# Swaps in an antibody Fv against CopZ

The target is the Streptococcus copper chaperone CopZ: MKQTLKLKNLSCQNCVKHVTNHLLDLDGVEEVKIQLEEQLAEVATSVAYDLERYQEVLEDTIYEVEELV

Starting Fv, with heavy (HC) and light (LC) chains each numbered sequentially: VH: EVQLVQSGAEVKKPGESLKISCKGSGYVFTHYYIGWVRQMPGKGLEWMGLIDADNSGTEYSPSFQGQVTISADKSITTAYLQWSSLKASDTAMYYCARTTKSRSRLMSSWGQGTLVTVSS VL: DIVMTQTPLSSPVTLGQPASISCRSSQSLLDSRDDYLVSWLQQRPGQPPRLLIYEAEHQKSGVPDRFSGSGAGTDFTLKISRVEAEDVGVYYCMQNLQLPFTFGGGTKVEIK

In silico complex, binder last:
Amino acid sequence: MKQTLKLKNLSCQNCVKHVTNHLLDLDGVEEVKIQLEEQLAEVATSVAYDLERYQEVLEDTIYEVEELV
Amino acid sequence: EVQLVQSGAEVKKPGESLKISCKGSGYVFTHYYIGWVRQMPGKGLEWMGLIDADNSGTEYSPSFQGQVTISADKSITTAYLQWSSLKASDTAMYYCARTTKSRSRLMSSWGQGTLVTVSS
Amino acid sequence: DIVMTQTPLSSPVTLGQPASISCRSSQSLLDSRDDYLVSWLQQRPGQPPRLLIYEAEHQKSGVPDRFSGSGAGTDFTLKISRVEAEDVGVYYCMQNLQLPFTFGGGTKVEIK
Repeated sequence: MKQTLKLKNLSCQNCVKHVTNHLLDLDGVEEVKIQLEEQLAEVATSVAYDLERYQEVLEDTIYEVEELV
Repeated sequence: EVQLVQSGAEVKKPGESLKISCKGSGYVFTHYYIGWVRQMPGKGLEWMGLIDADNSGTEYSPSFQGQVTISADKSITTAYLQWSSLKASDTAMYYCARTTKSRSRLMSSWGQGTLVTVSS
Repeated sequence: DIVMTQTPLSSPVTLGQPASISCRSSQSLLDSRDDYLVSWLQQRPGQPPRLLIYEAEHQKSGVPDRFSGSGAGTDFTLKISRVEAEDVGVYYCMQNLQLPFTFGGGTKVEIK
């Protein structure tokens, strides 16, 4: 299945790699595609996570998850 | 406001048992590990081990395997560090730290520490 | 066990001047996703350790910009661009690559 996240504070390609690697740490997440200009992450996952779970995985970073779209 | 609140300082004699606690709040306890770190007086930091707060699975540093017991009670969001028979060499500051369940396993939040003094 | 060797042991610094702390590991700390799994911790006098830098170069949210991390392979550096009075304390590197996690011996930063 796919979940779409609205993100905040992404500014460069290194940010894309950083966010991708943290999202991939969630069990069942198989692929992450980030649209930098739109501040969106498309997450291909076998486990559906809620907003709080996605916020937790990025909590130590400067990046934020605003909502599940 | 993630908080880890540890039990108070302990003064013990060699041979006595001890169980110190670390209560987590402000986050989902079962989504993280709790790690334990020793700091002997005037010395650096030593990682002792960790526990999965969800299933109580533990990993110990080889230096501490068999010397202490790490446990948790998720119903009260509390982790424990326990000695069956204290030695004077156990005198140290003990910290708990919330550790992320990620490849980088970040020790992102720390308790205030519990001073354990063991003397005759 | 991965050995972390930290230098200098003590770094007396004039207020407002930079400080630089070095950490060397006994093996590469690169993981499968090309991250270096090194953390830097600050321990102010009488306080618990506090995470400053993770994955060698990333500031934890809320950490002042004057703290920066760099490095690759086995050699890592923490820099404080302009030391403030509140930066006094002991700084530790640690590796998060494999268990047991291991720390450097610490570097005391003090104002001279």

Every structure and binding outcome here is computed, not measured.

## HC H31A and Y32A

Is the predicted effect of HC H31A with Y32A on affinity enhancing, neutral or detrimental?

Result: Strongly detrimental, so the starting design remains the incumbent. HC His31 hydrogen-bonds to and rests against target Arg53 and Glu56, while HC Tyr32 bonds to target Glu59. Alanines lack that reach and polarity, and the mutant cannot be placed reliably on CopZ.

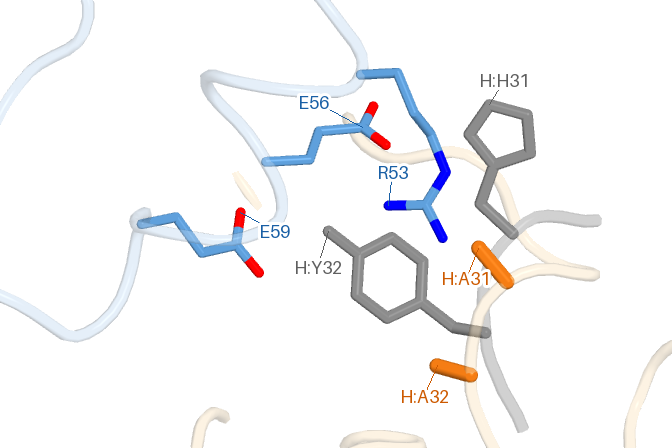
HC H31A and Y32A near target Arg53, Glu56 and Glu59, with old side chains gray, new ones orange and target residues blue. In every panel, a dashed line is a polar contact in that particular model; the text counts only contacts that most of the models share.

## HC Y32F and LC H58Y

Predicted verdict on HC Y32F with LC H58Y?

Result: Beneficial, and both swaps carry forward. HC Phe32, lacking a hydroxyl, trades the bond to target Glu59 for packing against Glu56. LC Tyr58 preserves contact with target His18 and adds a hydrogen bond to Asn14. This mutant cannot separate their contributions.

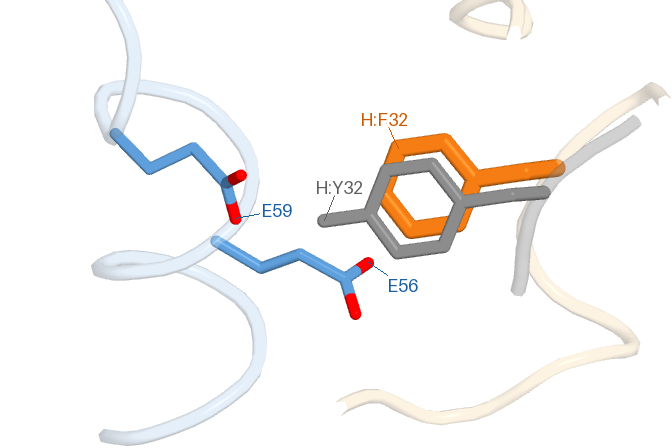
HC Y32F near target Glu56 and Glu59.

## HC H31N and LC Y58F

Would HC H31N with LC Y58F be expected to disrupt binding?

Result: Yes, predicted binding weakens. Both positions keep their packing, but HC Asn31 loses the hydrogen bond to target Arg53, and LC Phe58 the one to target Asn14. Either loss could matter.

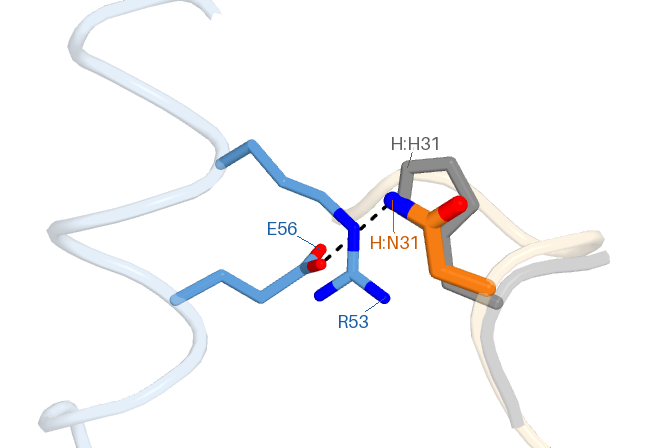
HC H31N near target Arg53 and Glu56.

## LC Y54K

If we swap in LC Y54K, does the modelled binder hold on differently?

Result: Yes, its predicted hold is far weaker. Framework residue LC Tyr54 lies against target His18 and Thr61, which lysine only grazes. The salt bridge from LC Lys60 to target Asp60 also disappears. A flexible, charged chain seems a poor substitute for the ring.

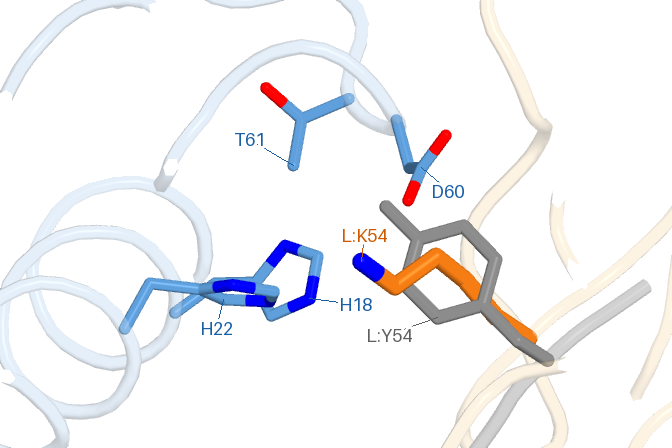
LC Y54K near target His18, His22, Asp60 and Thr61.

## LC S61K

Is LC S61K enhancing, neutral or detrimental for predicted affinity?

Result: Enhancing, and it joins the incumbent. Lysine keeps the backbone-to-backbone bond with target Asp60, gives up serine's bond to the Glu59 backbone and settles against Thr61. Packing by its longer side chain may explain the gain.

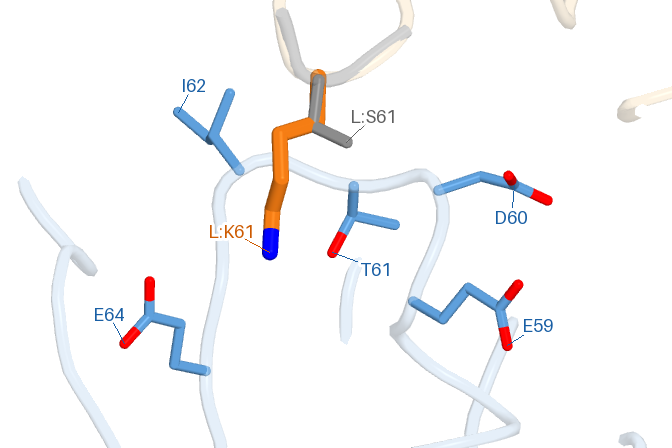
LC S61K near target Glu59, Asp60 and Thr61.

## HC R98T, HC R103Y and LC D35Y

Computed verdict on HC R98T, HC R103Y and LC D35Y?

Result: Strongly detrimental. HC Tyr103 gains contacts with target Asn21, His22 and Asp25, but salt bridges vanish from HC Arg98 to target Glu59 and from LC Asp35 to target Lys17. Neighboring LC backbone bonds go too. The added packing apparently cannot compensate.

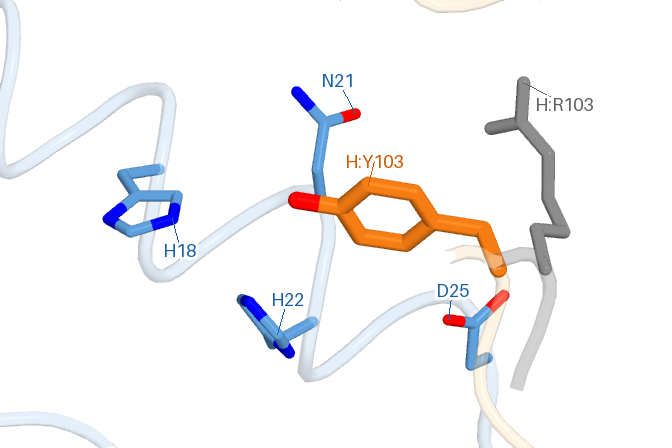
HC R103Y near target His18, Asn21, His22 and Asp25.

## HC S56G, HC L106Y and LC E55N

Would HC S56G, HC L106Y and LC E55N disrupt predicted binding?

Result: No, they enhance it, and all carry forward. HC Tyr106 keeps leucine's packing against target Asp60 and adds a hydrogen bond, a natural role for a hydroxyl beside a carboxylate. LC Asn55 releases target His22, which LC Tyr54 now engages. HC position 56 makes no lasting contact either way. No swap can be credited individually.

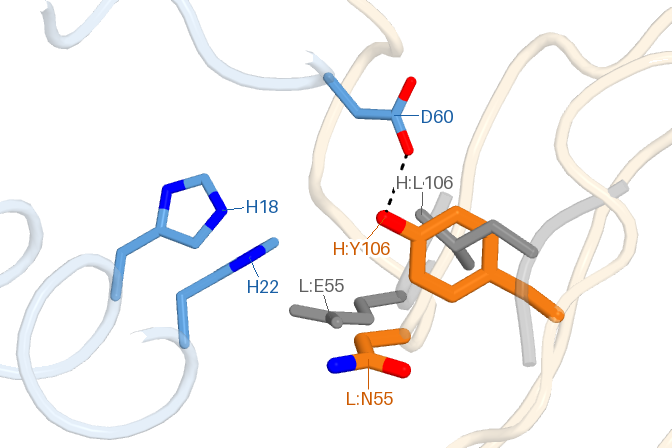
HC L106Y and LC E55N near target His18, His22 and Asp60.

## LC R33L and Y58W

With LC R33L and Y58W swapped in, does the modelled hold change?

Result: Not really, so the incumbent stays. LC Leu33 loses arginine's salt bridge to target Asp25 and its side-chain hydrogen bonds, but still lies against Asn21 and Leu24. LC Trp58 covers target Asn14 as well as His18, possibly offsetting the losses.

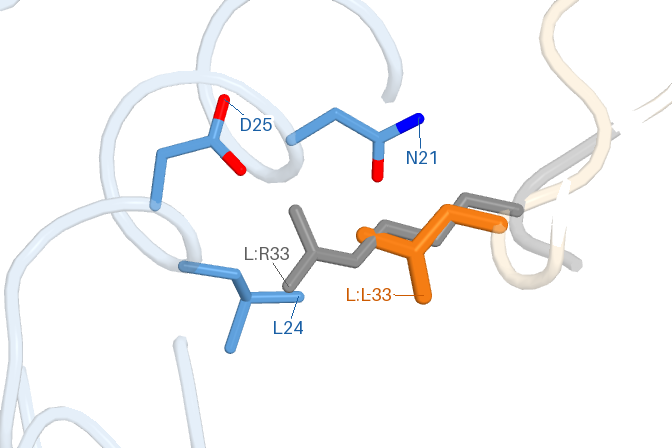
LC R33L near target Asn21, Leu24 and Asp25.

## HC S108I

How does HC S108I affect computed affinity: enhancing, neutral or detrimental?

Result: Detrimental. Serine hardly reaches target Asp60, whereas isoleucine presses against it. A hydrophobic group may shield that carboxylate from water without offering a hydrogen bond in return.

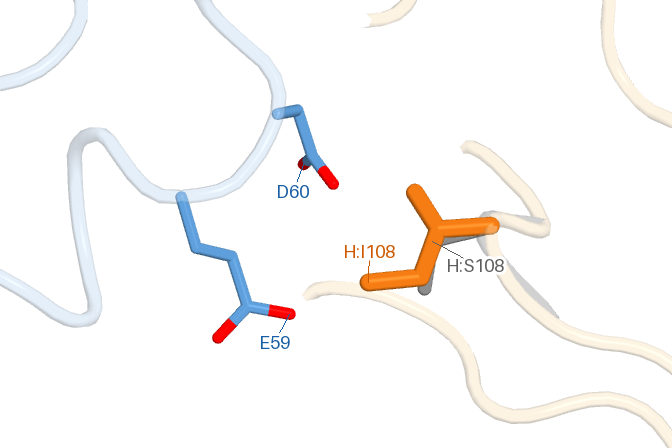
HC S108I near target Glu59 and Asp60.

## HC Y106F and LC Y54L

Predicted verdict on HC Y106F with LC Y54L?

Result: Detrimental. HC Phe106 still touches target Asp60 but cannot hydrogen-bond to it, and LC Leu54 loses the bonds to target His18 and His22. New salt bridges elsewhere apparently do not make up the difference.

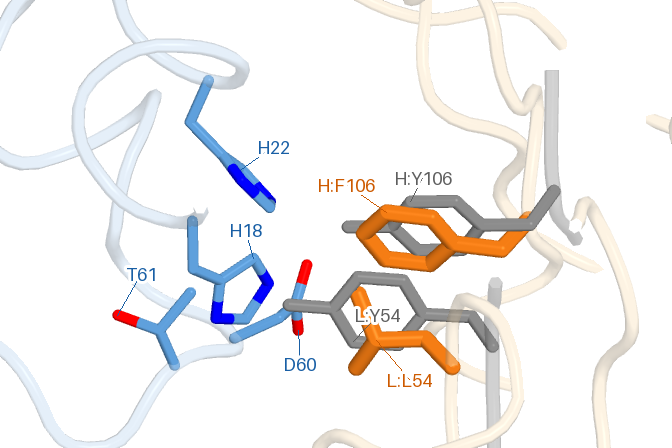
LC Y54L and HC Y106F near target His18, His22, Asp60 and Thr61.

## HC R98T

Would HC R98T alone be expected to disrupt binding?

Result: Yes, predicted binding weakens. Short, neutral threonine cannot reproduce arginine's salt bridge with target Glu59, and HC Phe32 slips off target Glu56. The arginine probably helps anchor this acidic patch.

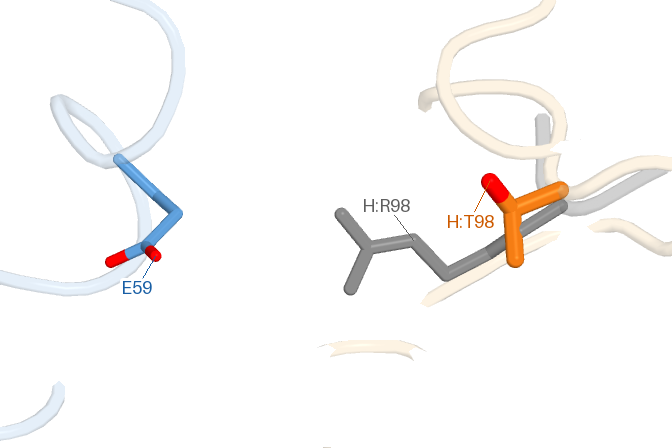
HC R98T near target Glu59.

## LC Y58T

If we swap in LC Y58T, does the predicted grip change?

Result: Yes, it loosens. Tyrosine rests against target His18, which threonine scarcely reaches, and LC Tyr54 loses its bond to the same histidine. An aromatic ring seems better able to span this gap.

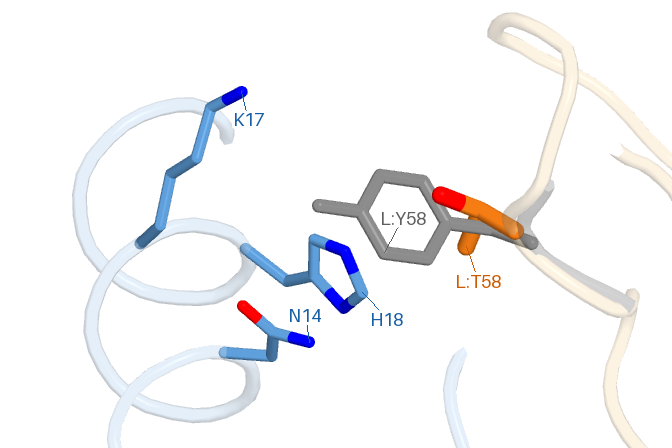
LC Y58T near target Asn14, Lys17 and His18.

## HC V28A, HC R98W and LC D34L

Are HC V28A, HC R98W and LC D34L together enhancing, neutral or detrimental for predicted affinity?

Result: Strongly detrimental. HC Trp98 forfeits the bridge to target Glu59, probably part of the cost. LC Leu34 keeps its backbone bond to target Lys17, and HC position 28 stays peripheral, so the contacts do not fully explain the drop's size.

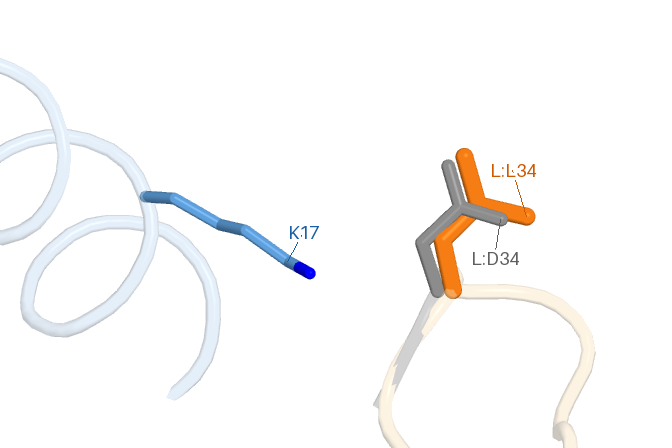
LC D34L near target Lys17.

## HC R103N, LC R33H and LC D34W

Computed verdict on HC R103N, LC R33H and LC D34W?

Result: Detrimental. LC His33 retains only its backbone bond to target Asn21, losing the Asp25 bridge and the packing that leucine preserved. Contacts at the other positions hardly change, making LC R33H a plausible but unproven cause.

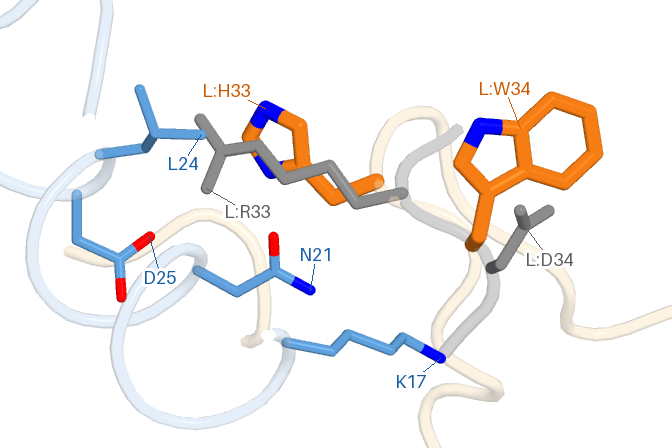
LC R33H and D34W near target Lys17, Asn21, Leu24 and Asp25.

## HC H31G and LC K61R

Would HC H31G with LC K61R disrupt modelled binding?

Result: Yes, severely. LC Arg61 adds hydrogen bonds to the backbone of target Leu58, Glu59, Thr61 and Tyr63. However, HC Gly31 replaces histidine's contacts with just a backbone bond to target Arg53, and LC Arg33 loses bonds too. Those losses may outweigh the gains, though neither swap is tested alone.

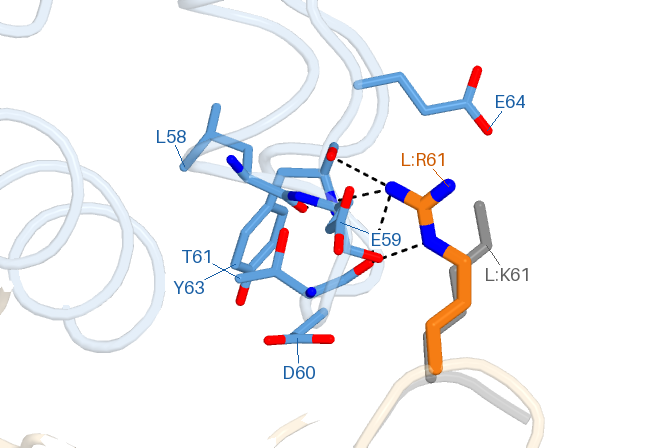
LC K61R near target Leu58, Glu59, Asp60, Thr61 and Tyr63.

## LC Y58H and K61S

With LC Y58H and K61S swapped in, does the modelled binder hold on differently?

Result: Yes, its predicted hold is far weaker. Both swaps restore starting residues. LC His58 still meets target His18, but LC Ser61 lacks lysine's packing against target Asp60 and Thr61, and LC Asp35 loses its bridge to target Lys17. This fits the earlier gain from lysine alone.

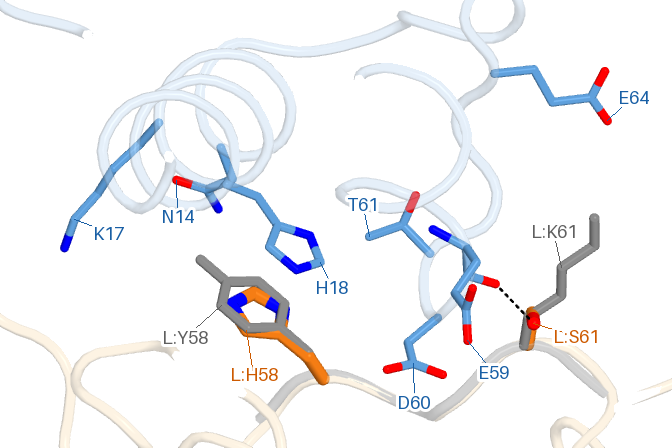
LC K61S and Y58H near target Lys17, His18, Asp60 and Thr61.

## HC F32Y

Is HC F32Y enhancing, neutral or detrimental for computed affinity?

Result: Neutral, so phenylalanine stays. Both rings lie against target Glu56, and the restored hydrogen bond to Glu59 brings no clear benefit. This suggests that LC H58Y drove the gain it shared with HC Y32F.

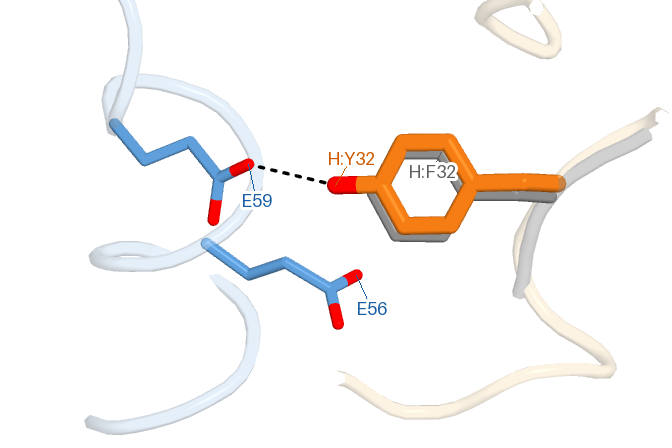
HC F32Y near target Glu56 and Glu59.

## LC Y54V and Q59A

Predicted verdict on LC Y54V with Q59A?

Result: Detrimental. LC Val54 loses tyrosine's contacts with target His18 and His22, while LC position 59 only brushes target Asp60 either way. The missing tyrosine is the likelier cause, consistent with the lysine and leucine mutants.

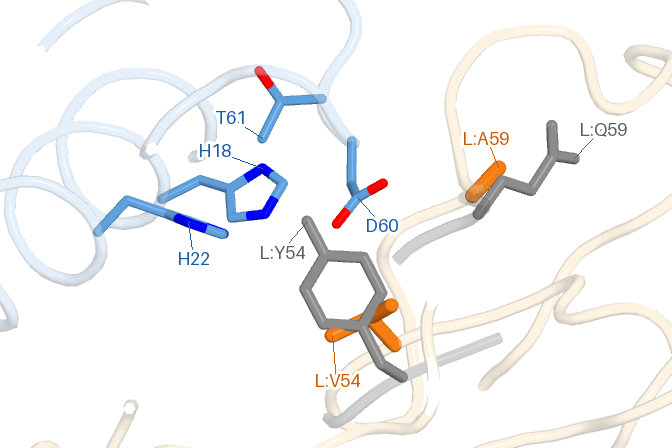
LC Y54V and Q59A near target His18, His22, Asp60 and Thr61.

## HC Y32F, S56G and L106Y with LC E55N, H58Y and S61K

The best design carries these swaps and is predicted to bind far better than the start: VH: EVQLVQSGAEVKKPGESLKISCKGSGYVFTHFYIGWVRQMPGKGLEWMGLIDADNGGTEYSPSFQGQVTISADKSITTAYLQWSSLKASDTAMYYCARTTKSRSRYMSSWGQGTLVTVSS VL: DIVMTQTPLSSPVTLGQPASISCRSSQSLLDSRDDYLVSWLQQRPGQPPRLLIYNAEYQKKGVPDRFSGSGAGTDFTLKISRVEAEDVGVYYCMQNLQLPFTFGGGTKVEIK

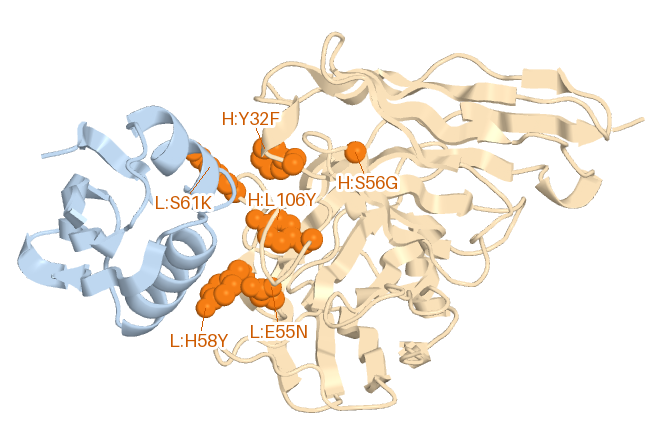
The final complex, with CopZ pale blue, the binder pale orange and changed side chains as orange spheres.

Along the target's acidic Glu56, Glu59 and Asp60, the predictions favor histidine at HC 31, an aromatic ring at HC 32, a salt-bridging arginine at HC 98 and lysine's long chain at LC 61. A hydrogen-bonding tyrosine also appears to suit HC 106.

Around target His18 and His22, they favor tyrosines at LC 54 and 58. Target Asn21 and Leu24 seem to want a side chain that packs from LC 33, such as arginine or leucine, while LC Asp35 complements target Lys17.

The predictions argue against stripping the side chains at HC 31 and 32, replacing the LC tyrosines with nonaromatic residues, removing the charge at HC 98, or crowding target Asp60 with a hydrophobic group at HC 108.